# Tuning a nanobody against the UPF0434 protein DPQ33_05315

The target was the UPF0434 protein DPQ33_05315 from Oceanidesulfovibrio indonesiensis: MAIDKELLDILVSPKTKAPVTLTEDGEGLYCEQEKMVYPIRDDIPIMLVEEAIPFDEWQRGKRQAIKPGKV

The binder began as this nanobody: EVQLVESGGGLVQAGDSLRLSCTASGRLLKNYVMAWFRQAPGKEREFVSVIRMRSGSADYADSVRGRFSISADSAKNTVYLQMNSLKPEDTAVYYCAVGADIRGVALTGTHLYYHWGQGTQVTVSS

The predicted pose of the binder on its target:
Amino acid sequence: MAIDKELLDILVSPKTKAPVTLTEDGEGLYCEQEKMVYPIRDDIPIMLVEEAIPFDEWQRGKRQAIKPGKV
Amino acid sequence: EVQLVESGGGLVQAGDSLRLSCTASGRLLKNYVMAWFRQAPGKEREFVSVIRMRSGSADYADSVRGRFSISADSAKNTVYLQMNSLKPEDTAVYYCAVGADIRGVALTGTHLYYHWGQGTQVTVSS
């Protein structure tokens, strides 16, 4: 299911309030100012700093934030 | 398309209770929220309460917190608003709305909701 385009236009980074744009695959919201992607999981935008993924890692296929010490 | 049917409005006296219900029908998103807004004459539509239909997590406007309670029957796509200790200031048309579930954003703006009911009148006399 697609997220409404009007909704996407109002979403901003929770950290900097900078604008975000939809990634090419439609699975994230990219903040160019931060170089971070906020994931969309199960059709839910996750606008939380701790879930953001660096854009270079996103482009390499990462879809989960890296957590130290995870088993 | 999605259709919303509200019921339960009426005329009551200050201090009374009312229970509103709203049933959504049609094709809904997997993760959605249902909310109540209200509009008094000459005023803008204002947020009352919201519930995340999958998790049951709820929030309220400060003006109704402790008096109103929102609940959901997700199997029936139905939301309820229990309104206790009603005041004349609660007089309004109450609208049910459906929106997308979003984490990290307050769900209080009307622009976040894409389907609306016709409204049900609640009148509280002093």

The site combined a helical patch around target L7 and I10 with a loop running from acidic D42 into hydrophobic I44, P45, I46 and M47. The nanobody's CDR1 and CDR2 loops met D42, while CDR3 covered the hydrophobic surface. Numbering is sequential along each chain and follows no antibody scheme.

Nothing here was measured: all structures and binding effects were computed predictions. Each step edited the working design, the best binder up to that point, and was compared with it.

## The target's N-terminal region

Step 1 changed L to F at position 29 in CDR1, where the leucine rested against target M1. The edit was predicted to be tolerated, with no clear gain, and was not kept. F29 lay against target D4 instead, apparently trading one peripheral contact for another.

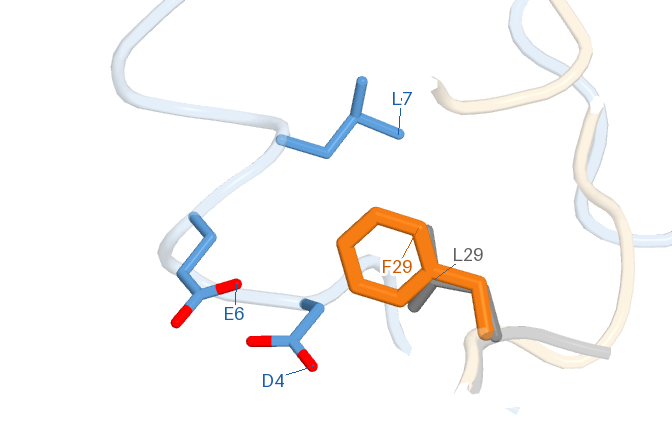
L to F at position 29 near target D4, E6 and L7, with the old side chain gray, the new one orange and target residues blue. Only one of the repeated predictions is pictured each time, with dashes for its possible hydrogen bonds; some don't hold up in repeat predictions, and the text doesn't count them.

Step 2 changed Y to W at position 114 in CDR3, where the tyrosine had no lasting contact with the target. The variant was predicted to bind better and became the working design. W114 reached target L7, probably because its larger ring system could span the gap to that hydrophobic side chain.

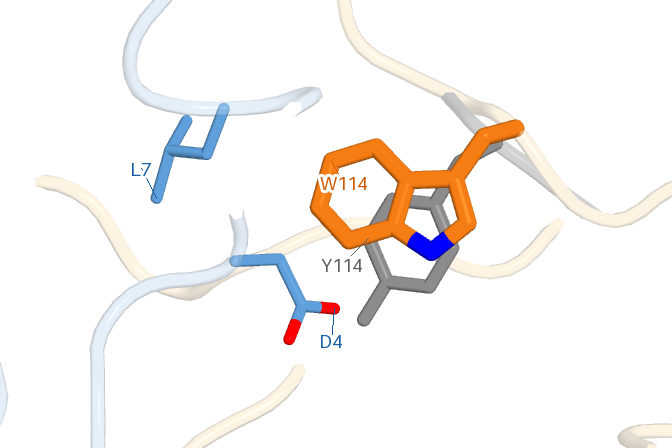
Y to W at position 114, with target D4 and L7.

## Around target D42 and I44

Step 3 paired A to T at position 58 with D to E at position 101. Binder A58, in CDR2, made no persistent contact, while D101, in CDR3, grazed target I44 and P45. Predicted binding was about the same, so the working design stood. T58 remained out of contact, and the longer E101 settled against target I44 without evident benefit.

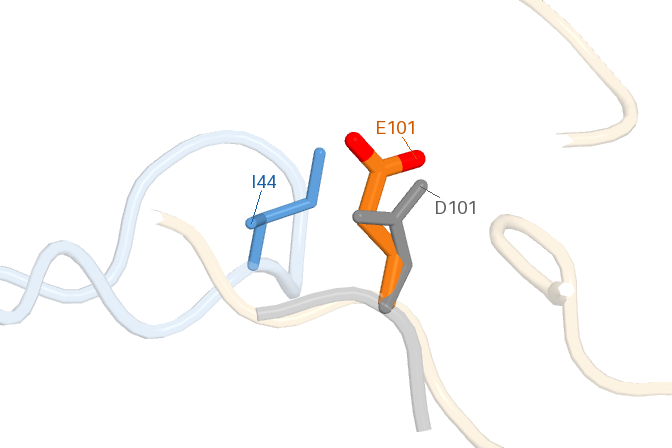
D to E at position 101, beside target I44.

Step 4 combined N to T at position 31, R to K at position 54, D to V at position 101 and H to F at position 111. Binder N31 had hydrogen-bonded to the backbone of target D42 and leaned on I44, while R54 formed a salt bridge with D42. Binder D101 brushed target I44 and P45, and H111 brushed target I10.

The set was predicted to be severely damaging and was dropped. The nanobody could no longer be placed reliably on the target. Disturbing two partners of D42 was a plausible cause, though no edit could be singled out.

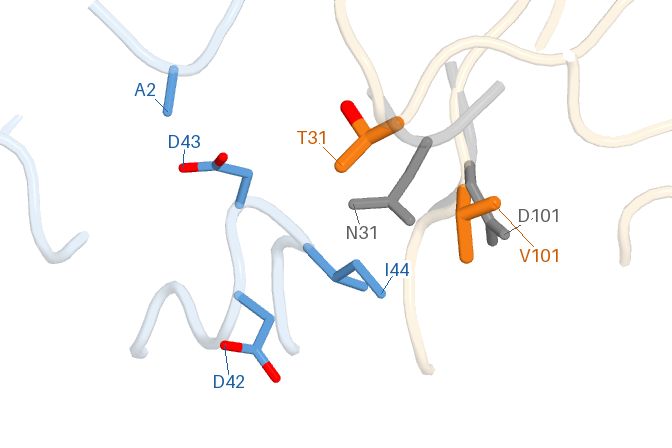
N to T at position 31 and D to V at position 101, with target A2, D42, D43 and I44.

Step 5 changed only N to H at position 31, replacing the amide that met target I44 and the D42 backbone. This variant was predicted to bind worse and was set aside. Its position on the target was uncertain. Histidine can form hydrogen bonds, but its ring may not have reproduced asparagine's geometry.

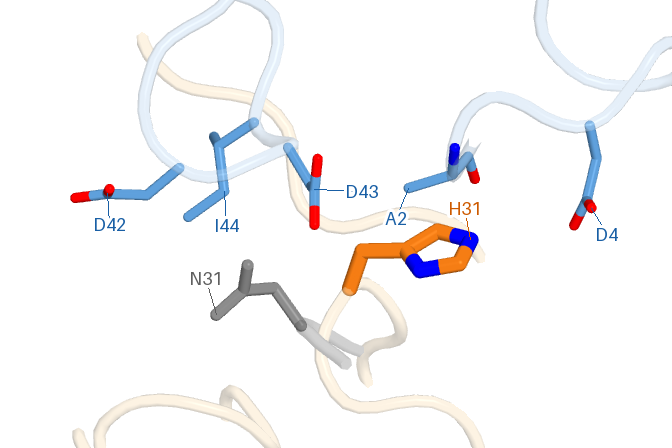
N to H at position 31, near target D42, D43 and I44.

## The edges of the hydrophobic surface

Step 6 changed R to I at position 54 and L to R at position 112. The arginine had paired with target D42, and the leucine had lightly touched target I10. Predicted binding became far worse, with no dependable model of the complex, and neither edit was retained. Removing a salt bridge or bringing a charge to a nonpolar patch could each have been costly.

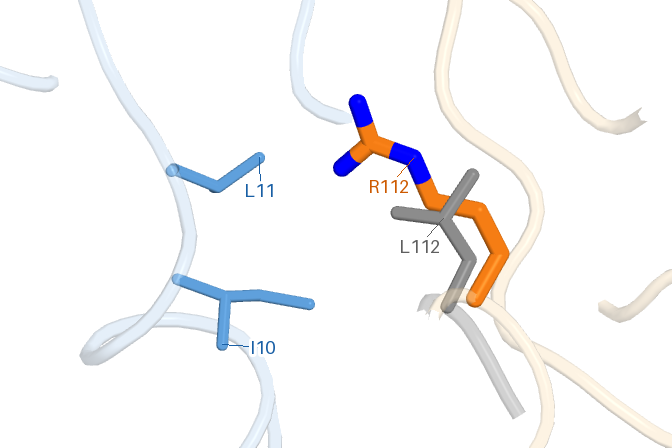
L to R at position 112, with target I10 and L11.

Step 7 joined L to V at position 29 with G to F at position 104. Both old residues made only glancing contacts, L29 with target M1 and A2, and G104 with target M47 and L48. The pair was predicted to be highly damaging and was discarded. No convincing bound arrangement emerged. CDR3 may have needed glycine's small size or flexibility, although the valine could also have contributed.

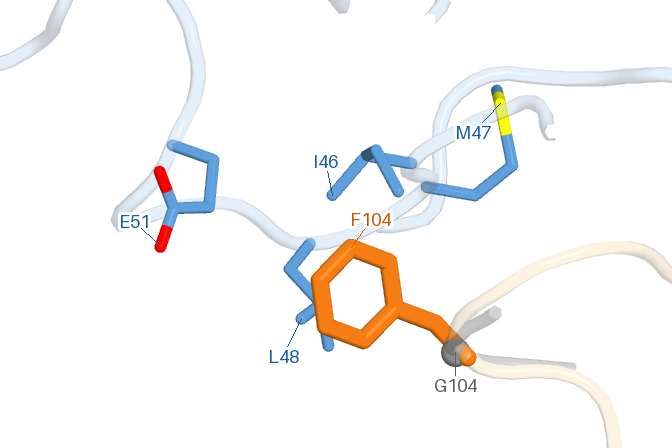
G to F at position 104, overlaid on the earlier pose, with target I46, M47, L48 and E51.

Step 8 changed L to S at position 29, R to Y at position 52, A to T at position 58 and D to E at position 101. Binder L29 had skimmed target M1 and A2, and D101 had skimmed target I44 and P45. Neither R52 nor A58 had a stable partner on the target. The variant was predicted to bind far better, and all four edits entered the working design.

S29 hydrogen-bonded to target D4, a natural pairing of hydroxyl and carboxylate, and E101 lay against target I44. Y52 and T58 made no regular contact. Elsewhere, binder K30 gained a salt bridge to target D43 and I102 reached target M47, while A100 lost touch with target L7. The edits at 58 and 101 had been neutral in step 3, suggesting that S29, Y52 or the combination mattered.

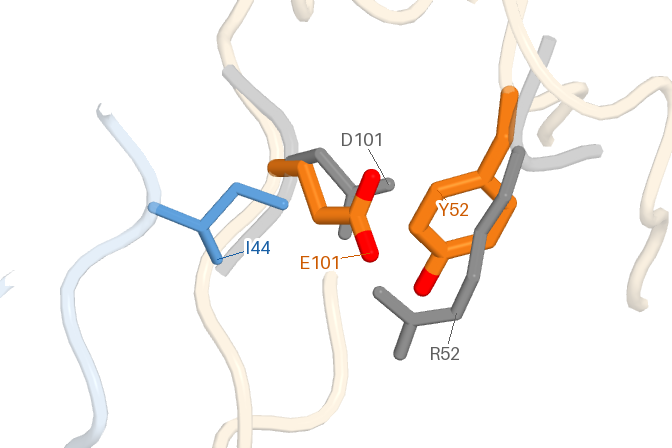
D to E at position 101 and R to Y at position 52, with target I44.

## CDR3 and its neighbours across the helix and loop

Step 9 reverted W to Y at position 114, where the tryptophan now lay across target D4, E6 and L7. The reversal was predicted to be strongly damaging, so W114 stayed. Tyrosine retained only D4, and the binder also lost the S29 bond to D4 and the L112 contact with target I10. The larger ring seemed to help seat other parts of the interface.

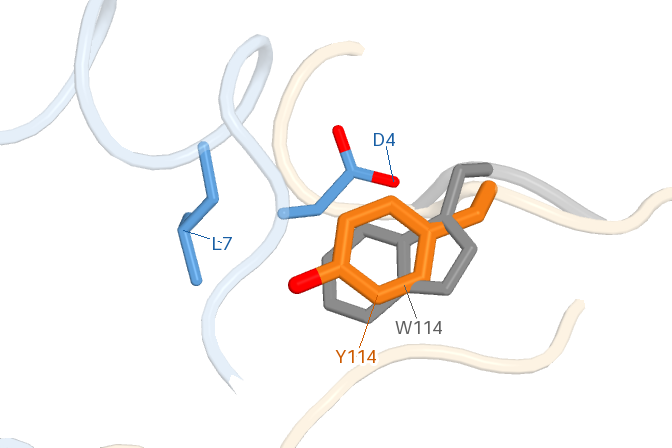
W to Y at position 114, with target D4 and L7.

Step 10 changed I to F at position 102, R to V at position 103, G to I at position 104 and W to R at position 114. Binder I102 had nestled against target L7, L11 and M47. R103 had touched target I46 and made backbone-to-backbone hydrogen bonds with P45 and M47. G104 grazed target M47 and L48, and W114 covered target D4, E6 and L7.

The result was predicted to bind far worse and was not adopted. It lacked a trustworthy placement, probably because so much of the central packing changed at once.

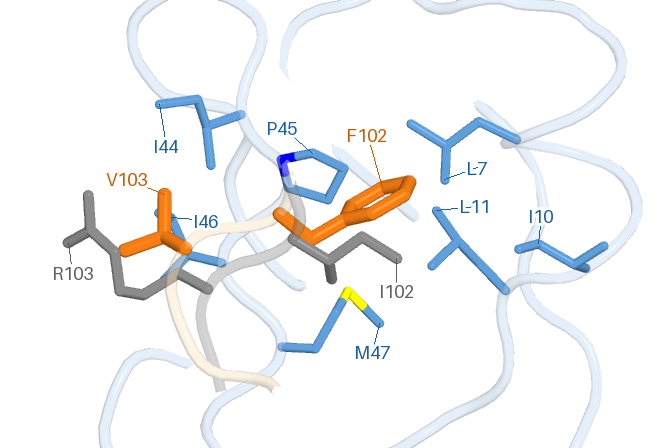
I to F at position 102 and R to V at position 103, overlaid on the earlier pose, with target L7, I10, L11 and I44 to M47.

Step 11 brought together N to Y at position 31, R to G at position 54, G to S at position 104 and L to F at position 112. Binder N31 and R54 had held target D42, G104 bordered target M47 and L48, and L112 rested on target I10. These edits were predicted to be very damaging and were left behind. The binding geometry was unresolved. As in step 4, two partners of D42 had been replaced, though the loss of G104 offered another explanation.

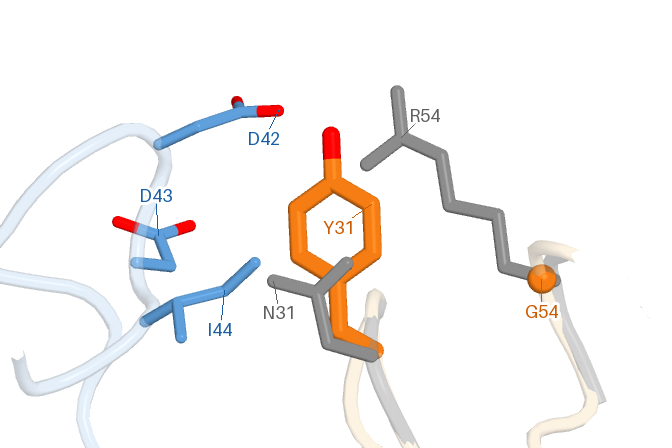
N to Y at position 31 and R to G at position 54, overlaid on the earlier pose, with target D42, D43 and I44.

Step 12 made one edit, G to M at position 104, where glycine just reached target M47 and L48. Binding was predicted to be far worse, and glycine remained. Methionine made the same faint contacts, while binder S29 lost its bond to target D4, K30 its packing against D43, and V105 its contact with M47. Adding a side chain here probably altered the loop or shifted the nanobody, consistent with the other replacements of G104.

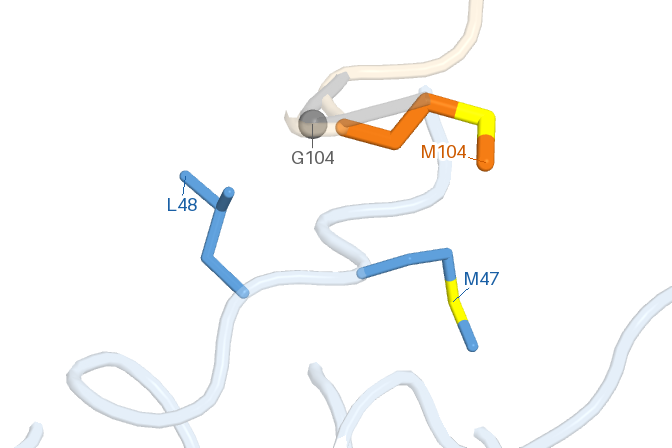
G to M at position 104, beside target M47 and L48.

## The acidic rim

Step 13 changed S to L at position 29, K to R at position 30, E to T at position 101 and W to Y at position 114. On the target, the serine had bonded to D4, the lysine had formed salt bridges with D42 and D43, the glutamate had touched I44, and the tryptophan had spanned D4, E6 and L7. The variant was predicted to bind far worse and was rejected, with no well-defined complex to inspect. Y114 alone had been costly in step 9, so this said little about arginine at position 30.

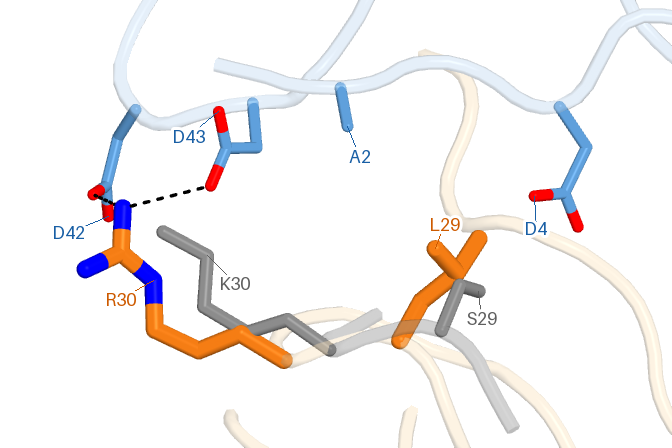
K to R at position 30 and S to L at position 29, with target A2, D4, D42 and D43.

## The hydrophobic centre

Step 14 changed R to D at position 103, which lay against target I46 and paired its backbone with P45 and M47. This single edit was predicted to be severely damaging, and arginine was kept. No reliable pose remained. Although aspartate has the same backbone groups, it lacks arginine's long aliphatic stem, and its negative charge may have been unwelcome near an acidic target loop.

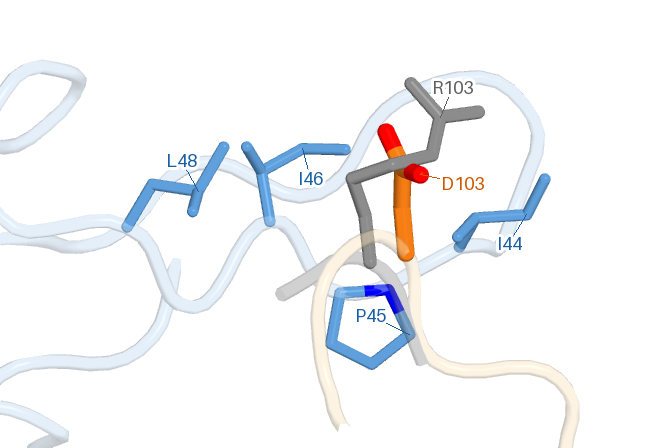
R to D at position 103, overlaid on the earlier pose, with target I44, P45, I46 and L48.

Step 15 paired I to V at position 102 with L to W at position 112. The isoleucine had contacted target L7, L11 and M47, and the leucine only target I10. Together the edits were predicted to be advantageous, and both joined the working design. V102 kept the same partners and W112 spread over target L7, I10 and L11, although binder V105 lost contact with M47. Broader hydrophobic coverage was a likely reason, but neither edit was tested alone.

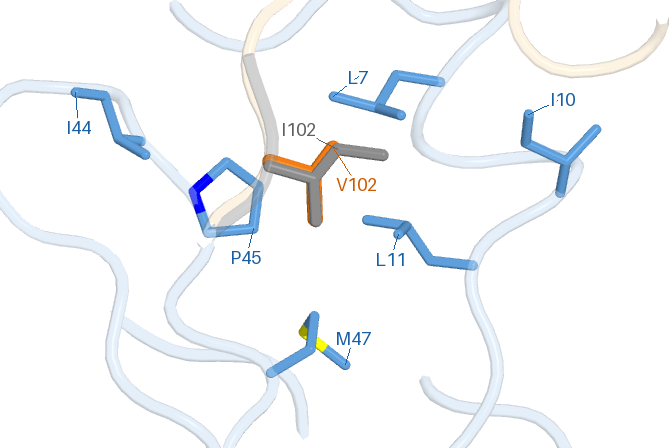
I to V at position 102, with target L7, I10, L11, I44, P45 and M47.

Step 16 changed N to W at position 31 and R to P at position 103. Binder N31 had engaged target I44 and the D42 backbone, while R103 touched target I44 and I46 and bonded to P45 and M47. The pair was predicted to bind far worse and was not carried forward. Its bound orientation could not be established. Proline lacks a backbone NH and probably disrupted the pairing, while tryptophan may have been too bulky to replace asparagine.

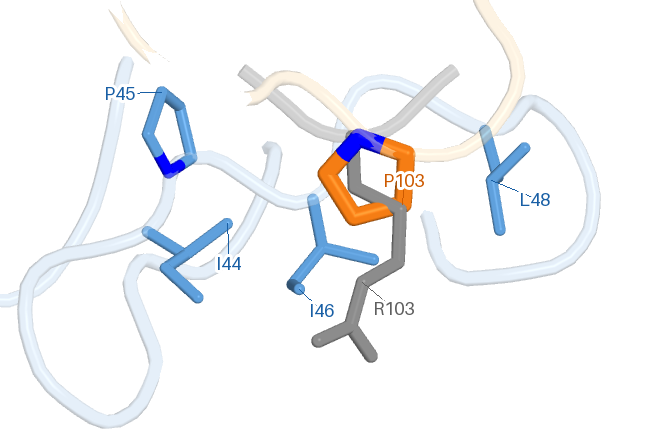
R to P at position 103, with target I44, P45, I46 and L48.

## The whole interface

The best design came from step 15 and was predicted to bind far better than the starting nanobody. It carried S29, Y52, T58, E101, V102, W112 and W114.

Its sequence was: EVQLVESGGGLVQAGDSLRLSCTASGRLSKNYVMAWFRQAPGKEREFVSVIYMRSGSTDYADSVRGRFSISADSAKNTVYLQMNSLKPEDTAVYYCAVGAEVRGVALTGTHWYWHWGQGTQVTVSS

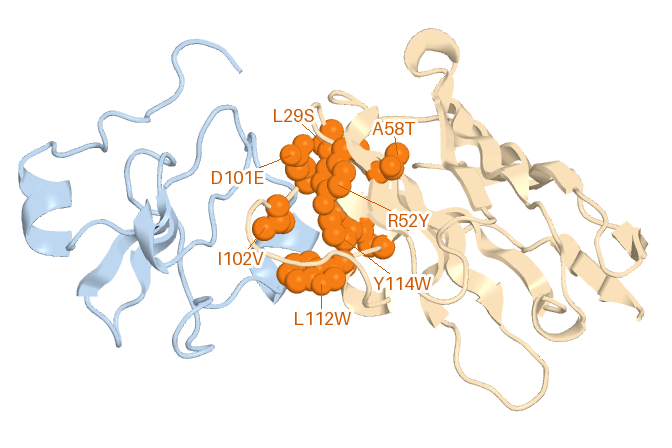
The final complex, with the target pale blue, the binder pale orange and side chains that differ from the start as orange spheres.

The predictions favored a hydrophobic CDR3 face, with tryptophans at 112 and 114 over the patch around target L7, and a branched aliphatic residue at 102 against target L7, L11 and M47. Binder R103 supplied a long side chain over target I44 and I46 and backbone pairing with P45 and M47, while E101 added contact with I44.

At the acidic rim, they favored polar partners: serine at 29 for target D4, lysine at 30 for D42 and D43, and asparagine at 31 for the D42 backbone. Contacts did not explain any contribution from binder Y52 or T58.

The predictions argued against replacing binder G104 or N31, putting aspartate at 103, or returning to tyrosine at 114. Variants lacking R54 also fared poorly, but it was never edited alone and was not among the final contacts, so the case for preserving it was less certain.